The target is an NAD(P)-binding domain-containing protein from the Terrabacteria group: MKIFLIGATGRTGNDVLMQALAQNDKVVAYARHPQKLSEHSNLKVIKGELTDINRMSRAMKGCDAVLVTLGNPMSNSSGRLFTFAIPNIIKAMDNSSVKRLISLSALGVGKTYANTRYPYKMGAKGFLKGNFADHEAGENKLPESDLNWTTVHPGPLFNGHKTKKPLVRDAESGFKMPGAPRTYREDVAQVMLRIIDDPKTYGKQLIMCSKQDNVK

The starting design is a 72-residue minibinder: MSDEEKRRKVKKLLKKTIKFMEKKMGGSMRKEREKFRRDVRRAIRKGKYELAFDMLVVVYKPAANDEEFRLD

Modelled complex:
């Protein structure tokens, strides 16, 4: 696989990068500040902005998929990162003819709010509302696109080793996630890489958590 | 780690989470926040420190990977 990775310098993005390289995937990492990324024969690093549609389009040409692991810090909960980044990424993909997109979102964004339980639902309704609205505004452009898109909606993100079988469900199934749906970043990375070539996930919002660690 | 140490860490995290909710939510969702506070305290009283921690991290996410609050 050849993967165009946005967000490789973030914690989840780095887990995606490490797991992709470990399975001999080629990665084109596109980042504003890529200085933390280690050299690797299968890794190409491109410095650039999410506003530079032409640069993104040229850099992703020939890739099999675009993976987006962007995140806003909690201190910037009123930001509009996804509102502007997602449409720009869609346009770059249209220009490059790359069809597969997997974008990291969060449990509680948009329709996935219906999949939440207390106490997580309280946070999603309350202080996470602004960040989730930003995600939703950007992600609402995906069904209007010609892309084979998937959004991945984990619960709260923890450091930890990936599990054998993280819980993954189609949000449209109506499945209710646990009220404290702990999710390891390594499991998010595992799922995002696994579904690249899974057509059953096209046009789907997937909810997930690390099943073994959040059951009581 | 002893149960007493776990209890101390989770109680400290609860206080921090309450302050966080006040700062971010002000007067909104007061009934839900009171229920949350009671449910976390109940979990602590029952010795369910991992459950209490997981509930608190849902609200105060920085604690998820903070050495100060780790229970393992």

The site is largely nonpolar. The binder's second helix lies against target Tyr118, Pro119 and Met122, while its first reaches target Met74 and Phe127. The third helix covers target Tyr120 and Ala180 and forms a salt bridge with Arg182, and the fourth meets the target loop carrying Phe158 and Asn159.

Nothing here is measured in a lab: structures and outcomes alike are computed predictions.

## Round 1: Asp39 to Met

If we mutate Asp39 to Met, we see much looser predicted binding. In the second helix, Asp39 both rests against target Tyr118 and hydrogen-bonds to it. Methionine keeps the contact but loses the bond, and the binder's hold on target Phe158 and Asn159 also loosens. This tyrosine seems to need a polar partner, and we keep the starting design.

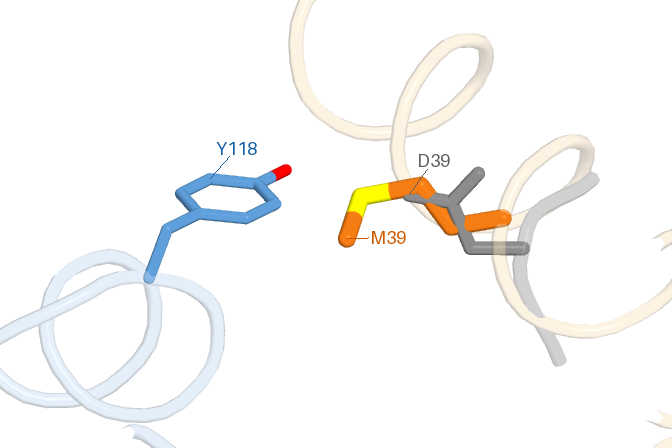
Asp39 to Met beside target Tyr118, with the old side chain gray, the new one orange and the target blue. Dashes in these pictures mark polar contacts in a single prediction; the description keeps to bonds found in a majority of the models.

## Round 2: Arg33 to Leu, Lys35 to His, Met55 to Ile

With Arg33 to Leu, Lys35 to His and Met55 to Ile in place, the target is predicted to be engaged far worse than by the starting design. The new residues keep their respective target neighbors: Met122 (only faintly), Tyr118 and Pro119. Elsewhere, some contacts form, but packing against target Phe158 and Phe127 is reduced. No single mutation can be blamed, and none is kept.

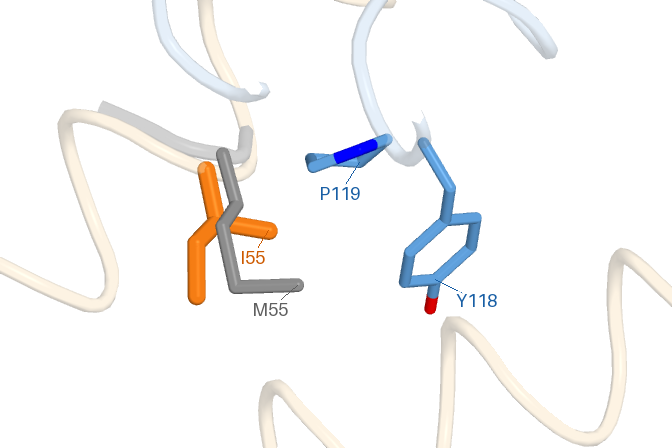
Met55 to Ile, with target Tyr118 and Pro119.

## Round 3: Val58 to Phe

In this model, Val58 to Phe appears to leave the binder much worse at binding. From the third helix, Val58 nestles against target Tyr120 and Ala180. Phenylalanine trades Ala180 for target Pro119 and Pro156, the binder shifts, and its Asn65 loses the hydrogen bonds to target Asn159. The ring is probably too bulky, so valine stays.

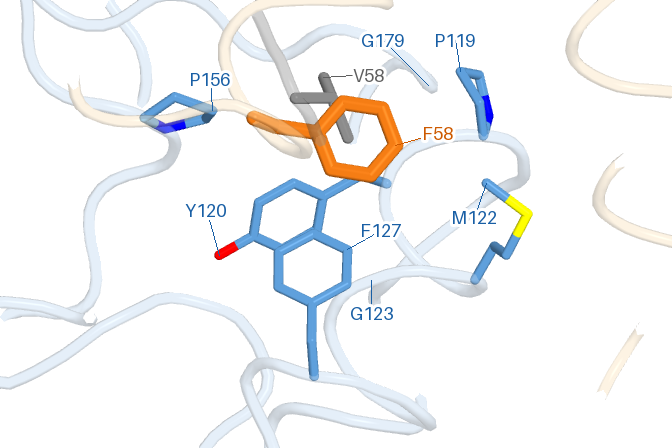
Val58 to Phe among target Pro119, Tyr120 and Pro156.

## Round 4: Met21 to Val

Per the model, binding after Met21 to Val moves neither up nor down. Met21, in the first helix, only grazes target Met122, and the shorter valine makes no lasting contact. Some fourth-helix packing also disappears without evident cost. We continue with the starting design.

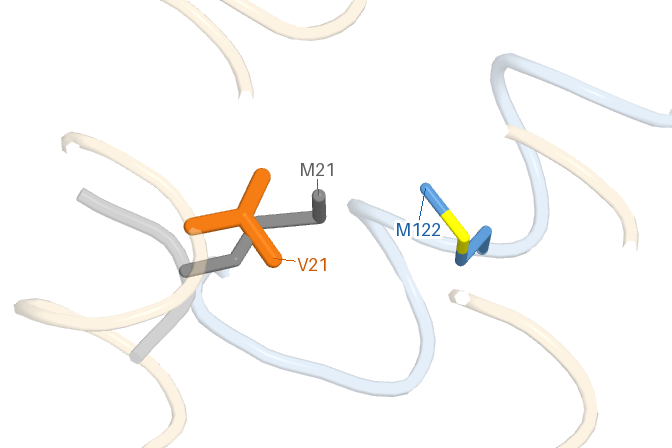
Met21 to Val near target Met122.

## Round 5: Asp39 to Leu

For the Asp39 to Leu variant, the predicted strength of binding shrinks sharply. Leucine resembles aspartate in shape and still touches target Tyr118, but its side chain cannot hydrogen-bond. As with methionine, contacts with target Phe158 and Asn159 also suffer. Both results suggest that packing alone is insufficient here, and Asp39 stays.

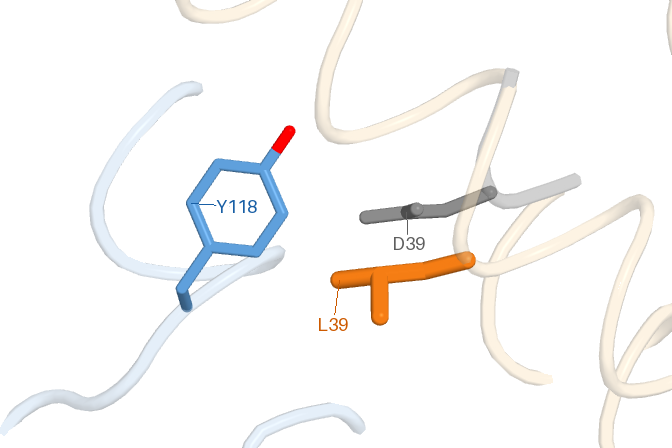
Asp39 to Leu beside target Tyr118.

## Round 6: Lys61 to Pro

Set against the starting design, the Lys61 to Pro variant is predicted to bind tighter. The contacts do not explain this. Lysine leans on target Leu128, whereas proline has no steady partner, and the binder also loses a salt bridge to target Lys125 and a contact with Met74. Proline's rigid ring may steady the beginning of the fourth helix. This becomes the best design so far.

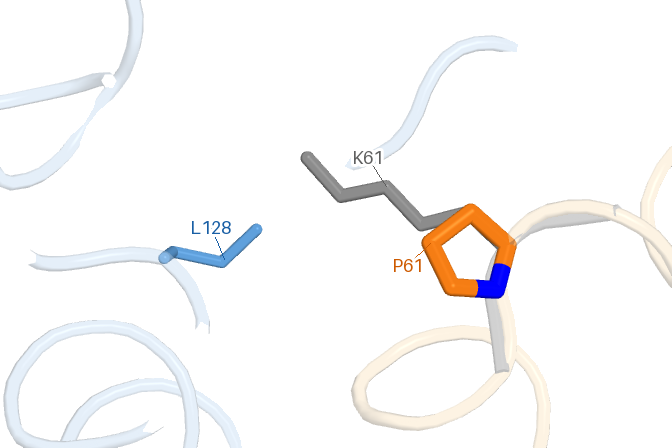
Lys61 to Pro near target Leu128.

## Round 7: Val58 to Ile

If we introduce Val58 to Ile, we see tighter modelled binding. Isoleucine keeps valine's contacts with target Tyr120 and Ala180 and adds Pro119. Elsewhere, binder Met29 reaches target Gly126, and binder Glu50 pairs with target Lys211. One extra carbon plausibly fills a space that phenylalanine overfills. We carry Ile58 forward with Pro61.

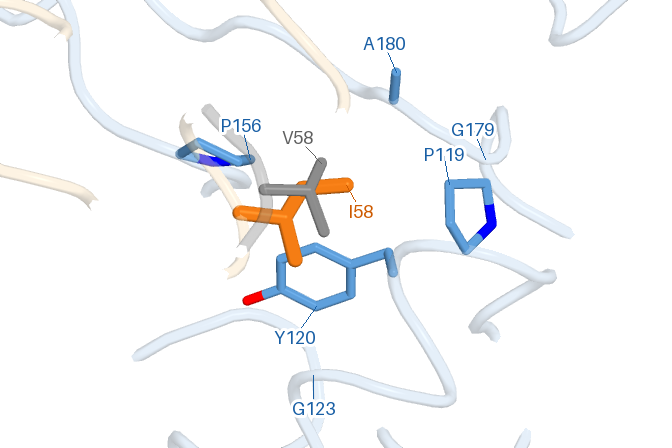
Val58 to Ile among target Pro119, Tyr120 and Ala180.

## Round 8: Lys31 to Glu

With Lys31 to Glu in place, the target is expected to be engaged about as well as by the best design so far. Neither side chain at this second-helix position makes lasting contact with the target, which probably explains why reversing the charge matters so little. Lys31 stays.

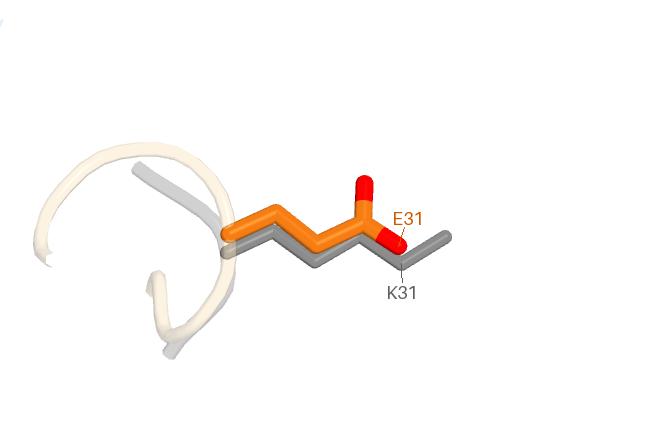
Lys31 to Glu, with no target residue close enough to draw.

## Round 9: Lys19 to Glu, Phe20 to Lys, Ile58 to Val

Together, Lys19 to Glu, Phe20 to Lys and Ile58 to Val appear to leave the modelled binder worse at binding. Position 19 stays clear of the target. Position 20 gives up its packing against target Met74 and merely brushes Phe127, while Val58 loses target Pro119. The return to valine undoes an earlier gain and likely contributes, though losing the aromatic ring may too. We discard the set.

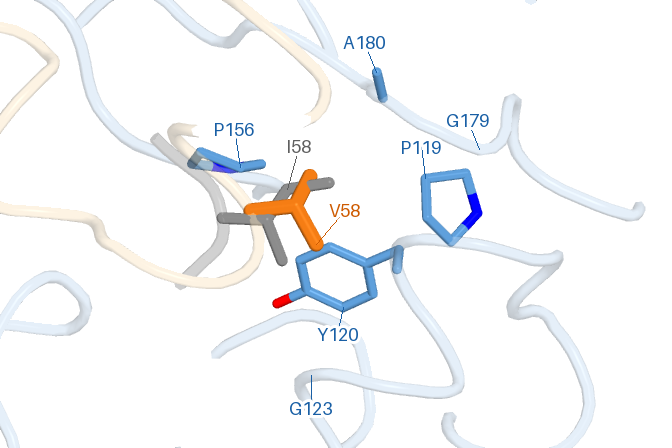
Ile58 to Val among target Pro119, Tyr120 and Ala180.

## Round 10: Leu51 to Val

After Leu51 to Val, computed binding moves neither up nor down. In the third helix, Leu51 rests on target Val215. The shorter valine lets go and only skims target Asn214, suggesting that this nonpolar contact contributes little. The mutation is not kept.

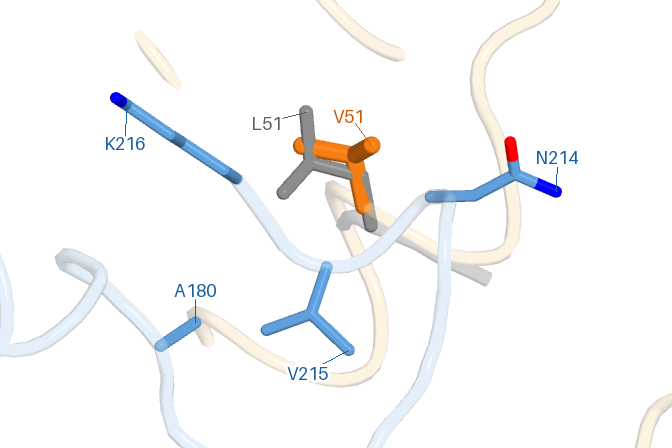
Leu51 to Val near target Asn214 and Val215.

## Round 11: Leu51 to Asn

For the Leu51 to Asn variant, the predicted strength of binding persists. Asparagine also exchanges target Val215 for a faint touch on Asn214. The position thus seems to tolerate both polar and nonpolar side chains. We retain Leu51.

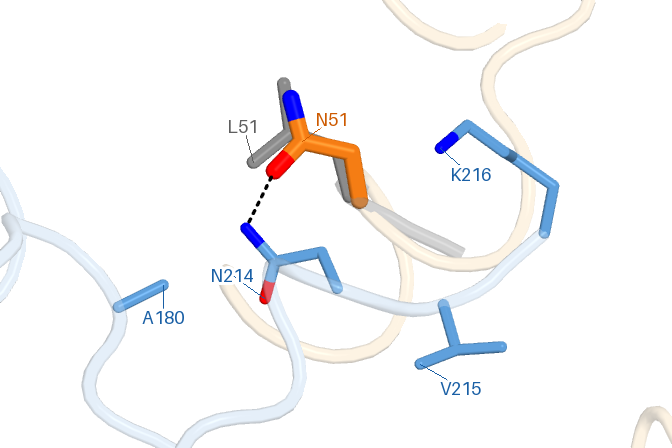
Leu51 to Asn near target Asn214 and Val215.

## Round 12: Lys48 to Ala, Glu50 to Val, Phe53 to Tyr

Compare the variant carrying Lys48 to Ala, Glu50 to Val and Phe53 to Tyr with the best design so far: they are predicted to bind about the same. Loop position 48 remains out of contact, and tyrosine preserves the aromatic packing against target Phe158. Val50 forfeits salt bridges to target Arg182 and Lys211, so these look dispensable, at least in this combination. Nothing is carried forward.

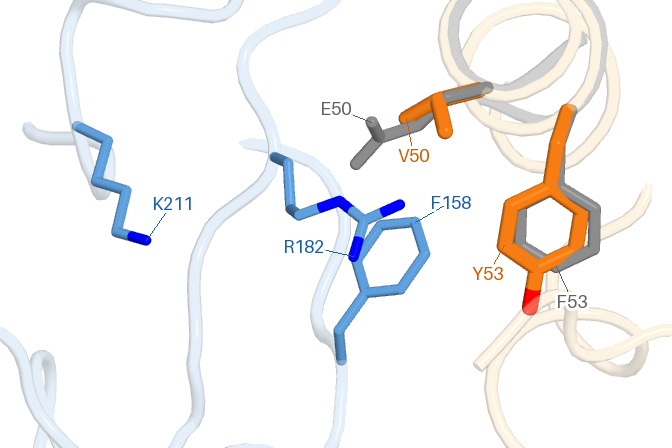
Phe53 to Tyr and Glu50 to Val, with target Phe158, Arg182 and Lys211.

## Round 13: Ala43 to Leu, Ile58 to Thr, Val59 to Leu

If we introduce Ala43 to Leu, Ile58 to Thr and Val59 to Leu, we see looser predicted binding. Position 43 lies off the interface, and Leu59 gains packing against target Pro119, Met122 and Phe127. However, Thr58 loses target Pro119, and contacts with target Gly126, Phe158 and Lys211 lapse elsewhere. A smaller, polar residue in a nonpolar spot is a plausible cause, but it is not tested alone. We keep none of the three.

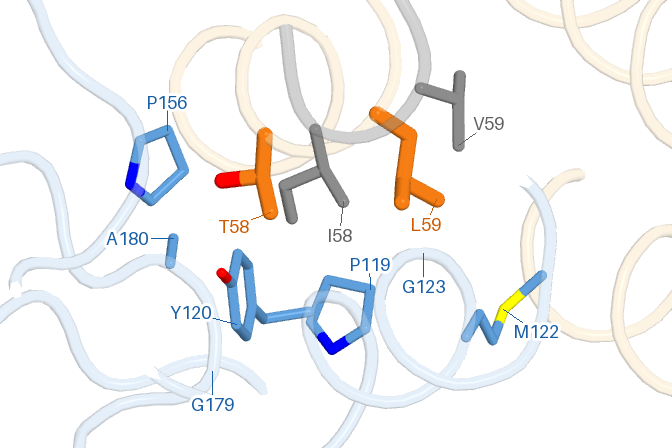
Ile58 to Thr and Val59 to Leu, with target Pro119, Tyr120, Met122 and Ala180.

## Round 14: Glu5 to Val, Glu22 to Gln, Ser28 to Ile

With Glu5 to Val, Glu22 to Gln and Ser28 to Ile in place, the model has the target engaged about as well as by the best design so far. These positions, in the first helix and the following loop, have no steady target partner before or after. The mutations are set aside.

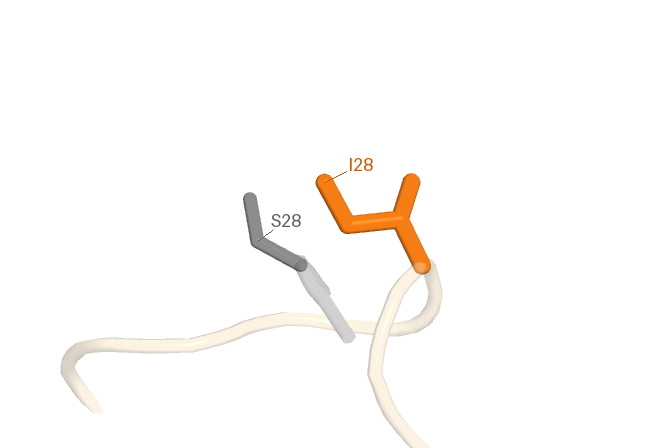
Ser28 to Ile, with no target residue near enough to show.

## Round 15: Glu22 to Gln, Phe36 to Leu, Val59 to Phe

In this model, Glu22 to Gln, Phe36 to Leu and Val59 to Phe appear to leave the binder no better or worse at binding. Gln22 remains out of contact. Where Val59 only grazes the target, Phe59 spreads across its Pro119, Met122, Gly123 and Phe127. Meanwhile, Leu36 keeps target Met122 but loses Pro119. A gain and a loss may be cancelling, and the set is not kept.

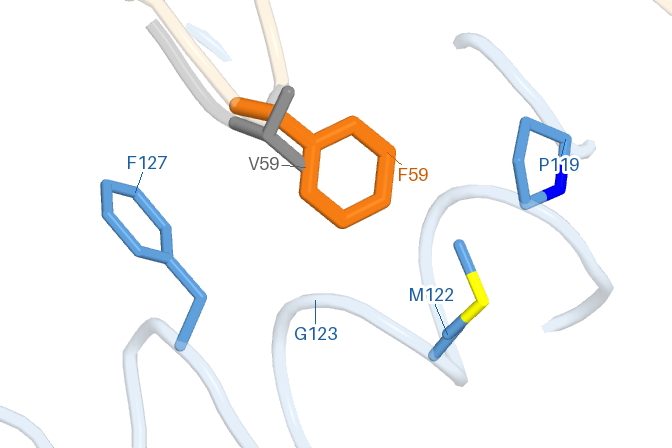
Val59 to Phe among target Pro119, Met122, Gly123 and Phe127.

## Round 16: Lys24 to Asn, Asp54 to Glu, Ala64 to Met

Per the model, binding after Lys24 to Asn, Asp54 to Glu and Ala64 to Met moves steeply downward. Asn24 nearly loses target Phe127. Glu54 keeps the salt bridge to target Arg182 but moves its packing to Ala180, and Met64 touches target Pro156 as well as Phe158. Binder Glu50 and Phe53 lose target Lys211 and Phe158, respectively. The two longer side chains may crowd the interface, though the effects cannot be separated. We drop all three.

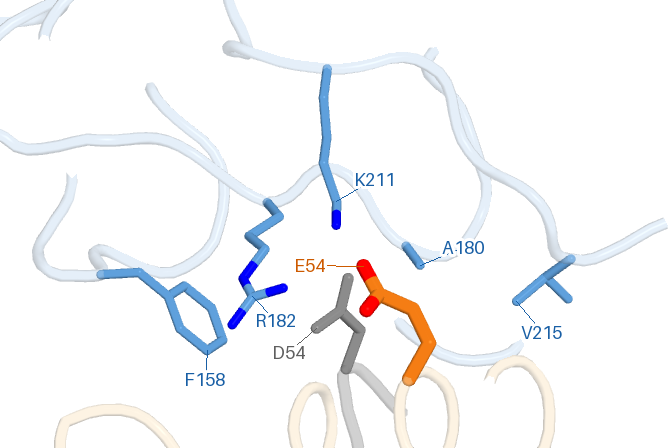
Asp54 to Glu, with target Phe158, Ala180, Arg182 and Lys211.

## Round 17: Val59 to Leu

For the Val59 to Leu variant, the computed strength of binding holds steady. Valine brushes target Met122 and Phe127, while leucine settles against Met122 without clear benefit. This suggests that the loss in round 13 arises from the other mutations or from their combination. Val59 stays.

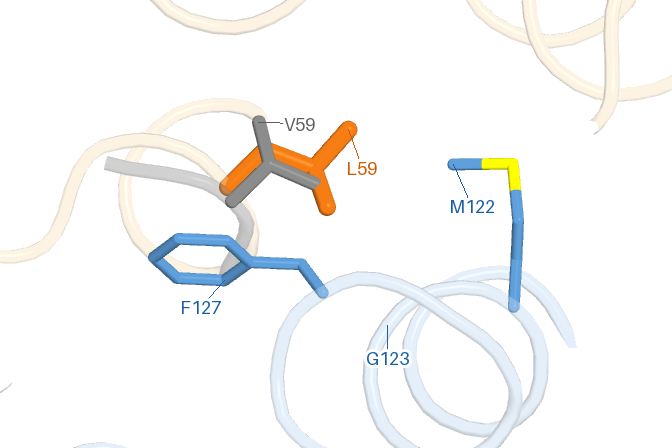
Val59 to Leu beside target Met122, Gly123 and Phe127.

## Round 18: Lys48 to Arg, Val59 to Phe, Asn65 to Asp

Set against the best design so far, the variant with Lys48 to Arg, Val59 to Phe and Asn65 to Asp is predicted to bind tighter. Arg48 only just reaches target Asn214, while Phe59 covers target Met122, Gly123 and Phe127. Asp65 keeps the hydrogen bond to the backbone of target Asn159, loses the one to its side chain, and rests against Phe158. Its negative charge also brings salt bridges to target Arg11 and Arg185.

Those charge pairs and the broader aromatic packing could both help, but neither is isolated, and Phe59 also appears in the neutral round 15. We keep all three mutations.

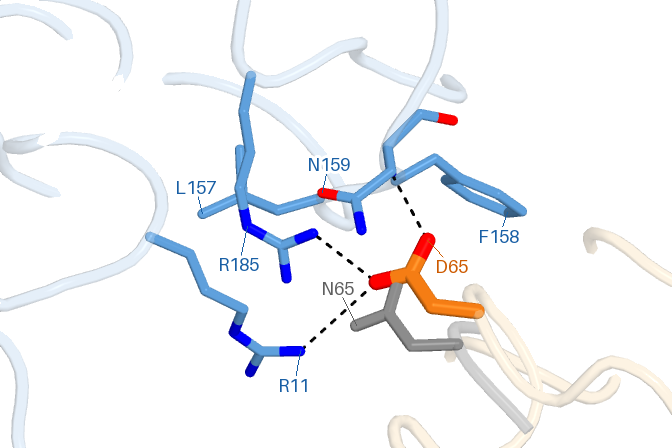
Asn65 to Asp among target Arg11, Phe158, Asn159 and Arg185.

## What the target wants

The best design overall combines Lys48 to Arg, Val58 to Ile, Val59 to Phe, Lys61 to Pro and Asn65 to Asp, and is predicted to bind far better than the starting design.

Its sequence is: MSDEEKRRKVKKLLKKTIKFMEKKMGGSMRKEREKFRRDVRRAIRKGRYELAFDMLVIFYPPAADDEEFRLD

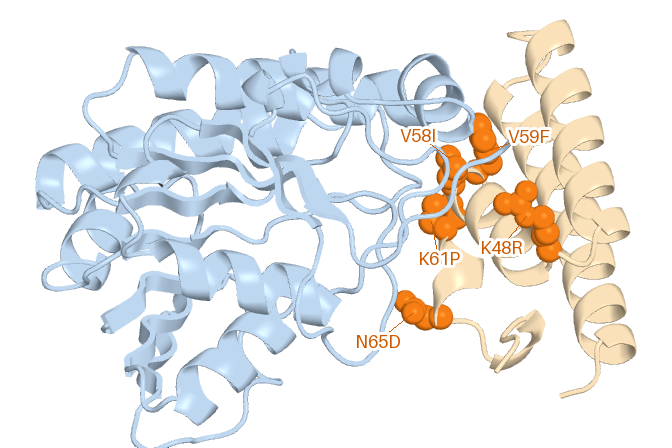
The final complex, with the target pale blue, the binder pale orange and the mutated side chains as orange spheres.

The predictions favor a closely fitted nonpolar center. Binder position 58 does best with isoleucine against target Pro119, Tyr120 and Ala180. Around it, binder Phe20, Phe36 and Phe59 cover target Met74, Pro119, Met122 and Phe127, while binder Phe53, Val57 and Ala64 surround target Phe158. Proline is favored at position 61, perhaps for its rigidity, and touches target Met74 in the final design.

They also favor well-placed acidic side chains: Asp39 for target Tyr118 and, on less direct evidence, Asp54 for target Arg182 and Asp65 for target Arg11 and Arg185.

The predictions argue against nonpolar replacements for Asp39 and a bulky ring at position 58. Lysine at 20, threonine at 58, and the combined mutations at 33, 35 and 55 or at 24, 54 and 64 also warrant caution, although they are tested only in groups. The mutations tried at binder positions 5, 21, 22, 28, 31 and 51 offer little predicted gain or loss.